The target is a sigma-70 family RNA polymerase sigma factor from Sphingobacteriaceae.

Target sequence: MSERTKEELLFKKHYKSLCHFAWGMTSDMLAAEDVVSDAFLVYFNQKDRISEDETAIKNFLYSTVRFSCYNLARQRKIVNRYWEKNGYLDRYDSEIENNIIRSEVLAEILSIVATLPNACQQVFRKGYLEGLSNAEIAEEMGIRVNTVKTQKQRGMQVLIQKLNPEFLALFIFFIKN

Starting antibody Fv, with heavy (HC) and light (LC) chains each numbered sequentially: VH: QVQLVQSGGGLVKPGGSLRLSCAASGFTFSKYPMSWIRQAPGKGLEWVSDIKSSGDKTEYADFVKGRLTISRDNVKNSMYLHMNSLRVEDTAVYYCARDNLHFDVWGQGTLVTVSA VL: EIVMTQSPGTLSLSPGETATLSCRASQMVHEILFAWYQQRRGQAPRLLIYGMFNRYTDTPDRFRGSGSGTDFILTISRLEPEDFAVYYCQYIYGNTLTFGQGTKLEIK

In silico complex, binder last:
């Protein structure tokens, strides 16, 4: 396998989830994309000094992105849900690993949901991303609560068919907790 | 458990040769770059050389080029430092280390003494 | 070529106090390529902090990295007897690795 093909596969595998991870910290998708692009540039320049183990490469990419986002947030005093919950923490622990898993699951879910009608997408985003109740979603969208429930069921059926079973199990675990 | 166990040091006269060995266990050795770092008595740490996980690319600090050769055997999970034309200033404890951008696992160190 | 200059050379403190160790790079550097190591007497070095503030496995939370640009700081709160050791910063520049000259943290 050529070096160019390996690099393209690595980029495609992680780019979206890294961007979602960075966006949670920056609240600015352009900044998130810049941070992620820089992380890949650092990786490619230093790959001879990094393990070829897939877990090690993933950990390097997420650590580099987290570091860059932490610097941006501290320097610009960004206030969002991530920093309100975590503070400007400067250590690695199990909560960071859980956040990475959530970002990977979310990236896959949003990719699948993007293939659905707009009303279904809005219900899904408001319910699972914004944390609104069915009644709150119904009020914001000007629709009945039963319509919200039906749209959630429709989206869930598509996820059951298309989402990796492990990611589906993790998603169900996250929404119940 | 991840471990690097070193051997091969000793006393040698100037101009002499030695081979240092570093045996790895507890991780997939062939997926990690490796380095040698040295420390002269009472002095700080000094990077010597590294080798890519595949073994096909090596780098050396300027002070040792031409005299020291790093190699690895991914079947035996071992790394070597072949030392030739040794000088008194090469006297140091030599450490092998696992690279993952930074040195996250270290061997116990091997003393090399170069003395007339 | 990059030079890593550590200060102070020696720091004398008592257990329970807070140590502040400094490492200065001669040029602007990417912080993910930076690390701190501890070497206790008679032992091999061990990785403490990588990428400026990430604690390596089993590094106690009293060890904190900070800084930016050319200036990097290791802060050790509530000093324990085992913390009295030599500390090295390290940076990767191009194809080479450079250590600072070390800071010895000793009991007052």
């Amino acid at each position: 396998m050529s070096e160019r093909t390996k690099e393209e596969l690595l980029f495609k595998k992680h780019y979206k989830s890294l961007c979602h991870f960075a966006w949670g910290m920056t609240s600015d998708m352009l900044a998130a994309e810049d941070v992620v692009s820089d992380a890949f540039l650092v990786y490619f320049n230093q790959k001879d000094r990094i393990s070829e183990d897939e877990t090690a490469i993933k950990n390097f990419l997420y650590s580099t992105v987290r570091f860059s986002c932490y610097n941006l947030a501290r320097q610009r005093k960004i206030v969002n849900r991530y920093w309100e919950k975590n503070g400007y923490l400067d250590r690695y622990d199990s909560e960071i690993e859980n956040n990475i898993i959530r970002s990977e699951v979310l990236a896959e879910i949003l990719s699948i949901v993007a293939t659905l009608p707009n009303a279904c997408q809005q219900v899904f985003r408001k319910g699972y991303l914004e944390g609104l109740s069915n009644a709150e979603i119904a009020e914001e969208m000007g629709i009945r609560v039963n319509t919200v429930k039906t749209q959630k069921q429709r989206g869930m059926q598509v996820l059951i068919q298309k989402l990796n079973p492990e990611f589906l199990a993790l998603f169900i675990f996250f929404i119940k907790n | 458990q991840v471990q690097l166990v070193q051997s091969g040091g000793g006393l040698v006269k100037p101009g002499g040769s030695l081979r240092l060995s570093c045996a790895a266990s507890g991780f997939t050795f062939s997926k990690y770059p490796m380095s040698w770092i040295r420390q002269a008595p009472g002095k700080g740490l000094e990077w010597v050389s590294d080798i890519k996980s595949s073994g096909d690319k090596t780098e050396y600090a300027d002070f040792v080029k031409g005299r020291l050769t790093i190699s690895r055997d991914n079947v035996k999970n071992s790394m070597y430092l072949h030392m030739n034309s040794l000088r008194v200033e090469d006297t140091a404890v030599y450490y092998c280390a696992r690279d993952n951008l930074h040195f996250d696992v270290w061997g116990q160190g091997t003393l090399v003494t170069v003395s007339a | 070529e990059i030079v890593m200059t550590q200060s102070p050379g020696t720091l004398s403190l008592s257990p329970g106090e807070t140590a502040t160790l400094s490492c200065r790079a001669s040029q602007m550097v990417h912080e993910i390529l930076f690390a701190w190591y501890q070497q206790r007497r008679g032992q091999a070095p061990r990785l403490l902090i990588y990428g400026m503030f990430n604690r390596y496995t089993d590094t106690p939370d009293r060890f904190r990295g900070s800084g930016s640009g050319t200036d990097f700081i290791l802060t050790i709160s509530r000093l324990e007897p085992e913390d009295f050791a030599v500390y090295y910063c390290q940076y990767i520049y191009g194809n080479t690795l450079t250590f600072g000259q070390g800071t010895k943290l000793e009991i007052k």

All the structures and binding outcomes described here come from computation, and none has been measured.

Q: Round 1 tries HC N100E on the starting design. N100, in CDR-H3, hydrogen-bonds to the backbone of target S51. What happens when glutamate takes its place?

A: The swap is predicted to weaken binding, and the starting design remains the current lead. The variant has no reliable modelled placement, so its contacts are unknown. Asparagine can both donate and accept hydrogen bonds, whereas the longer, charged glutamate only accepts them and may be a poor match for this stretch of backbone.

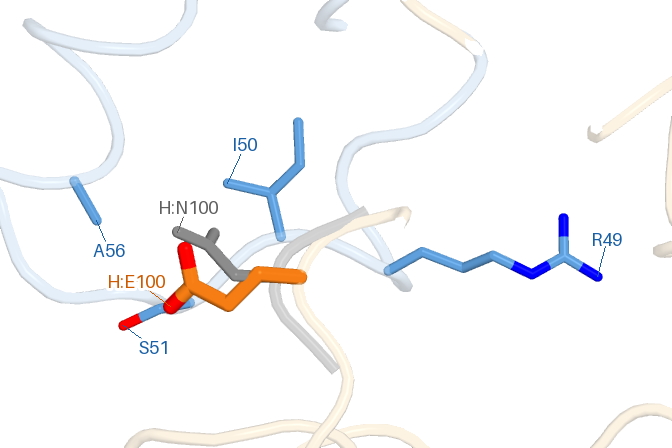
HC N100E near target R49, I50, S51 and A56, with the old side chain in gray, the new one in orange and the target's residues in blue. Only one of the repeated predictions is pictured each time, with dashes for its possible hydrogen bonds; only those that persist from model to model count as bonds in the text.

Q: In CDR-L2, LC M52 rests against target F67. How does the smaller threonine of LC M52T fare in round 2?

A: Predicted binding is essentially unchanged, and the swap is not kept. T52 still touches F67. Elsewhere, HC K31 gains packing with target E52, and HC L101 picks up a contact with target R49 while LC L97 loses one. Methionine's length seems unnecessary for reaching this aromatic ring.

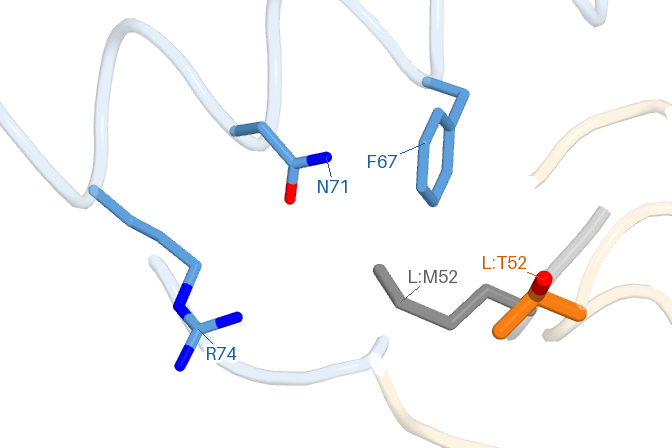
LC M52T with target F67, N71 and R74.

Q: HC K52, in CDR-H2, lies against target D48 and forms a salt bridge with it. What does round 3's swap, HC K52E, do?

A: The modelled interface deteriorates, so lysine stays. No trustworthy arrangement of the complex emerges. The likely cause is charge reversal, which would replace the attraction to D48 with repulsion in a loop that also carries the acidic target E52.

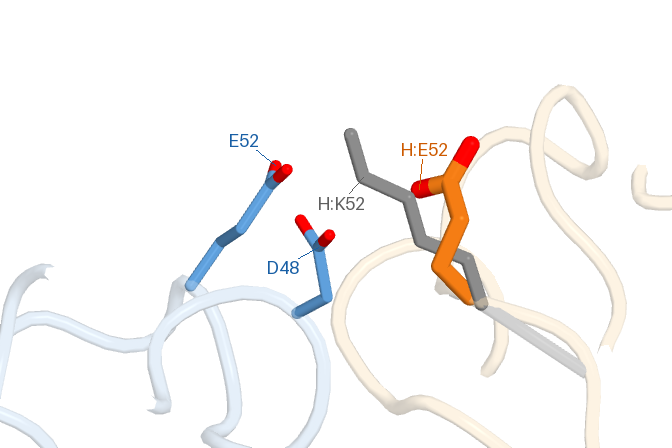
HC K52E with target D48 and E52.

Q: Round 4 is LC F53L. This CDR-L2 phenylalanine contacts target R66, F67, Y70 and D90. How does leucine compare?

A: It makes no appreciable difference to predicted binding, and the current lead stands. L53 keeps F67 and Y70 but gives up R66 and D90. Hydrophobic contact with the aromatic pair may be the useful part of this position, and leucine can supply it without a ring.

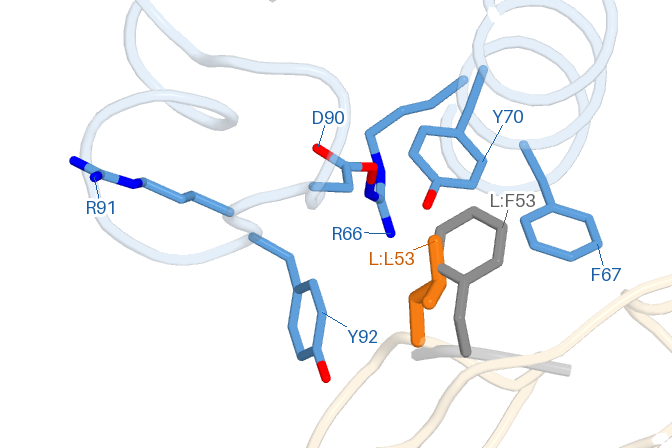
LC F53L with target R66, F67, Y70 and D90 among the surrounding residues.

Q: HC L101, in CDR-H3, nestles against target Q46, I50 and F60, and its backbone hydrogen-bonds to that of target R49. What follows from HC L101E in round 5?

A: Glutamate is predicted to weaken binding and is discarded. The variant cannot be placed on the target with confidence. I50 and F60 form a greasy surface, where a carboxylate would probably have to shed water without finding a compensating partner.

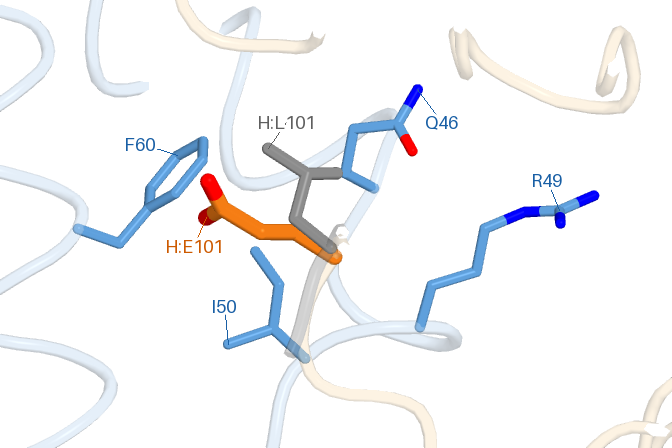
HC L101E with target Q46, R49, I50 and F60.

Q: Round 6 returns to LC F53 and its contacts with target R66, F67, Y70 and D90. What is the effect of a larger ring, LC F53W?

A: The modelled interface holds level, and phenylalanine is retained. W53 touches the same residues, while LC E31 gains a hydrogen bond to target N71. Taken with the leucine result, this suggests a site that accommodates different sizes without rewarding bulk.

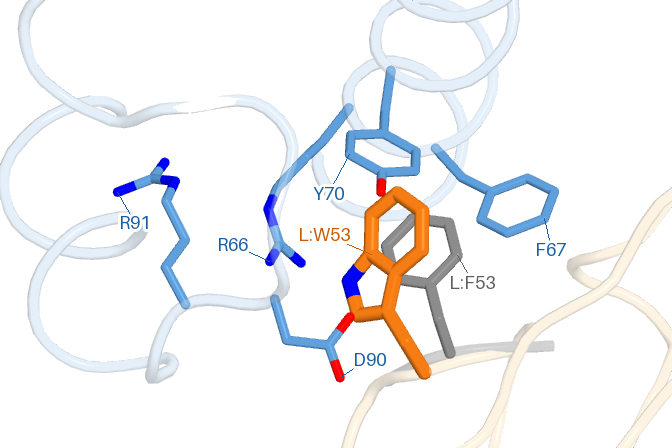
LC F53W with target R66, F67, Y70, D90 and R91.

Q: LC G94, in CDR-L3, only grazes target Q46 and R49. What comes of giving it a long, positive side chain with LC G94K in round 7?

A: This swap is predicted to strengthen binding, and the variant becomes the current lead. K94 merely brushes Q46, so the contacts do not explain the gain. Replacing glycine might restrict the loop's flexibility, but that is conjecture.

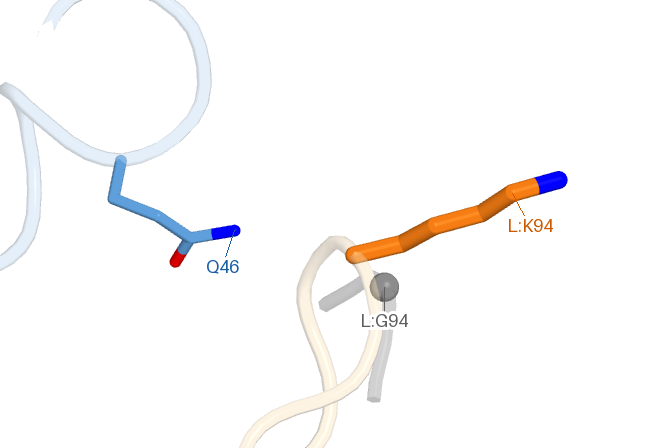
LC G94K with target Q46.

Q: Round 8 tests LC F53M on the current lead, where the phenylalanine still meets target R66, F67, Y70 and D90. How does a flexible, sulfur-containing side chain do?

A: Predicted binding stays about where it was, and the swap is left behind. M53 contacts F67, Y70 and D90 but not R66. Phenylalanine, leucine, tryptophan and methionine all reach F67 and Y70 and all perform alike, so the exact shape of the hydrophobic group appears to matter little.

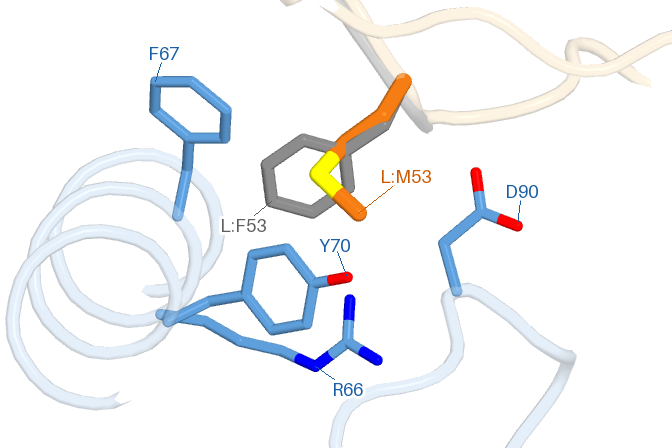
LC F53M with target R66, F67, Y70 and D90.

Q: In the current lead, LC H30 of CDR-L1 hydrogen-bonds to target D38 and leans on target V42. What does LC H30F bring in round 9?

A: With phenylalanine the modelled interface deteriorates, and histidine stays. The variant's position on the target is too uncertain to read contacts from. Phenylalanine lacks histidine's ring nitrogens, so it plausibly leaves D38 without a partner and may also crowd the site.

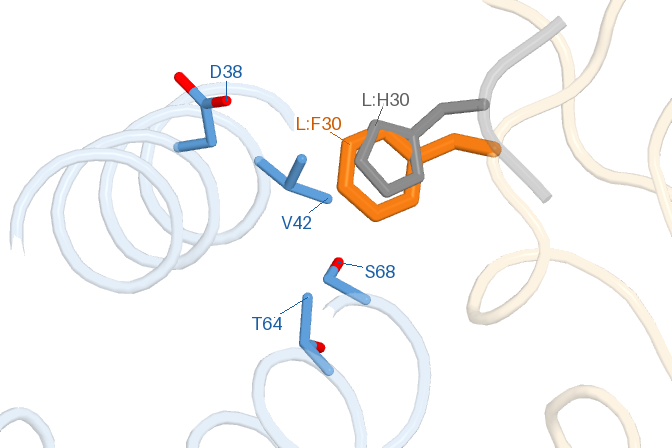
LC H30F with target D38, V42, T64 and S68.

Q: HC Y32, in CDR-H1, sits against target S51. How does round 10's HC Y32W turn out?

A: The modelled interface improves, and W32 joins LC K94 in the current lead. Tryptophan keeps S51 and extends to target D53 and A56. Meanwhile, packing against target R49 shifts from LC L97 to HC L101. The broader ring probably helps by covering more of the loop and the start of the adjoining helix.

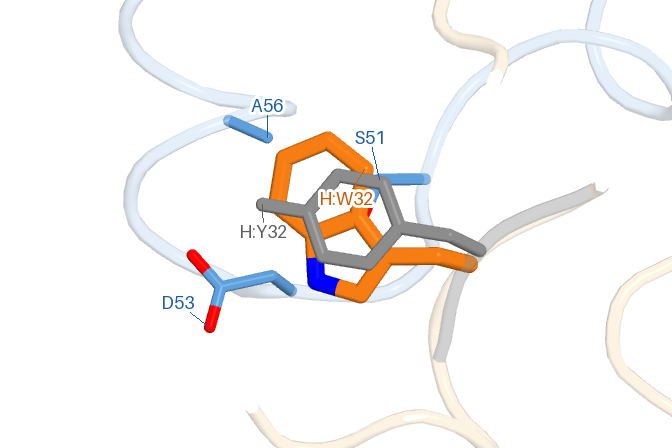
HC Y32W with target S51, D53 and A56.

Q: HC D99, in CDR-H3, makes only glancing contact with target R49 and S51. What happens when round 11 trades its charge for a hydrocarbon side chain, with HC D99L?

A: Leucine is predicted to strengthen binding and is carried forward. L99 packs against R49, and LC L97 regains its contact with that arginine, while HC L101 and LC I92 stop packing there. Although aspartate looks like a natural partner for arginine, D99 formed no salt bridge with it, a role HC D50 fills. Leucine may gain by removing a poorly paired charge and covering arginine's nonpolar stem.

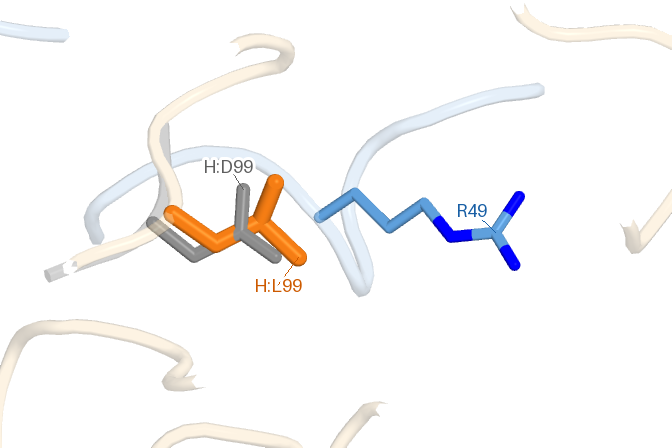
HC D99L with target R49.

Q: Round 12 tries LC Y93W in CDR-L3, where the tyrosine has no consistent contact with the target. What does tryptophan do here?

A: Binding is predicted to be much the same, so the current lead keeps Y93. W93 makes no lasting contact either. Extra aromatic surface presumably offers little when the target is out of reach.

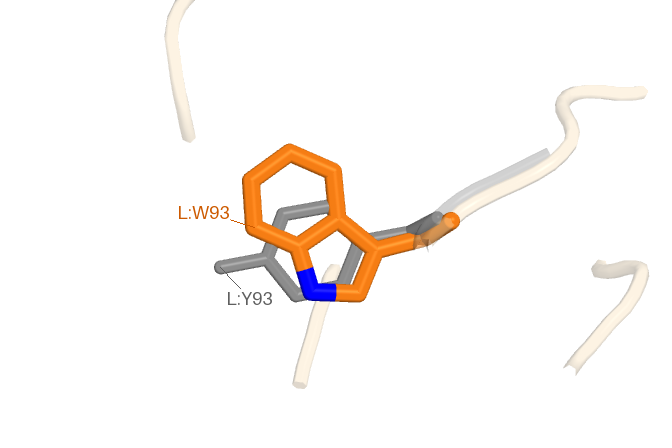
LC Y93W, with no target residue close enough to be drawn.

Q: Round 13 combines HC L101F + LC N54E. HC L101 contacts target Q46, I50 and F60 and shares a backbone hydrogen bond with target R49. LC N54, in CDR-L2, only skims target S63, R66 and D90 in the current lead. How does the pair fare?

A: Together they improve the modelled interface, and both enter the current lead. F101 keeps the backbone bond and the packing with I50 and F60, though it loses Q46. E54 forms a salt bridge with R66. Elsewhere, LC I32 gains contact with target S63, and HC K52 no longer sits close to the similarly charged target K47.

Phenylalanine, unlike the glutamate tried at HC 101, preserves the nonpolar character that I50 and F60 seem to need, and E54 complements an arginine. Either could account for the gain, but neither was tested alone.

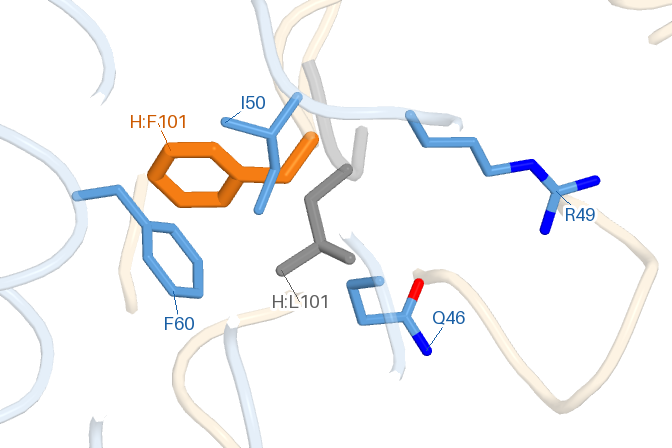
HC L101F with target Q46, R49, I50 and F60.

Q: LC L97, in CDR-L3, lies against target R49. What is the result of LC L97R in round 14?

A: The modelled interface deteriorates sharply, and leucine stays. R97 puts a positive charge beside R49. HC K31 also loses its packing with target E52, and HC W32 loses target A56. Repulsion between the arginines probably unsettles the antibody's hold on the whole loop.

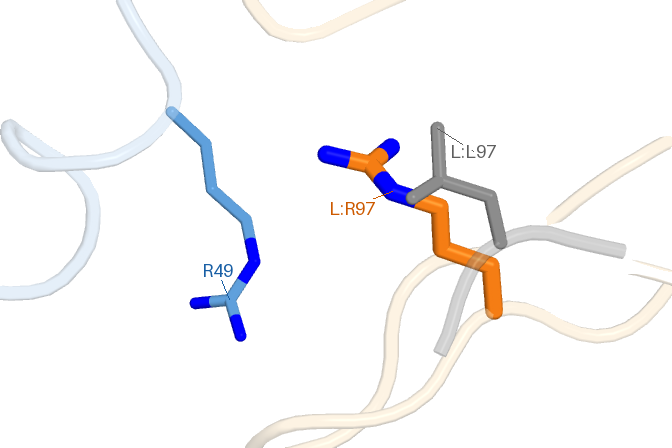
LC L97R with target R49.

The best design overall is the one from round 13, carrying HC Y32W + D99L + L101F and LC N54E + G94K. It is predicted to bind far more strongly than the starting design, and its interface is modelled with confidence.

Final sequence: VH: QVQLVQSGGGLVKPGGSLRLSCAASGFTFSKWPMSWIRQAPGKGLEWVSDIKSSGDKTEYADFVKGRLTISRDNVKNSMYLHMNSLRVEDTAVYYCARLNFHFDVWGQGTLVTVSA VL: EIVMTQSPGTLSLSPGETATLSCRASQMVHEILFAWYQQRRGQAPRLLIYGMFERYTDTPDRFRGSGSGTDFILTISRLEPEDFAVYYCQYIYKNTLTFGQGTKLEIK

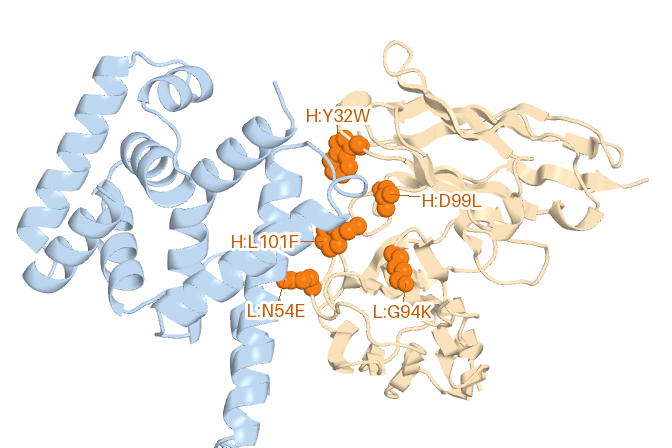
The whole final complex, with the target in pale blue, the binder in pale orange and the side chains that differ from the start as orange spheres.

The predictions favor a binder that closely surrounds the target loop from D48 to D53. Target R49 is its centerpiece, with a salt bridge from HC D50, nonpolar packing from HC P33, HC L99, LC I92 and LC L97, and hydrogen bonds involving the backbones of HC F101, LC K94 and LC N95. On either side, they favor a positive charge at HC 52 for target D48, a neutral hydrogen-bonding side chain at HC 100 for the target S51 backbone, and a broad ring at HC 32 over target S51, D53 and A56. Lysine is also preferred to glycine at LC 94, for reasons that remain unclear.

On the helices, the predictions favor a hydrophobic residue at HC 101 against target I50 and F60, and histidine over phenylalanine at LC 30 near target D38 and V42. An acid at LC 54 facing target R66 is promising, though supported only as part of a pair. The patch at target F67 and Y70 accepts varied side chains at LC 52 and LC 53, and enlarging LC 93 brings no predicted benefit. The changes to avoid are glutamate at HC 52, 100 or 101, removal of the polar ring at LC 30 and, above all, a positive charge at LC 97 beside target R49.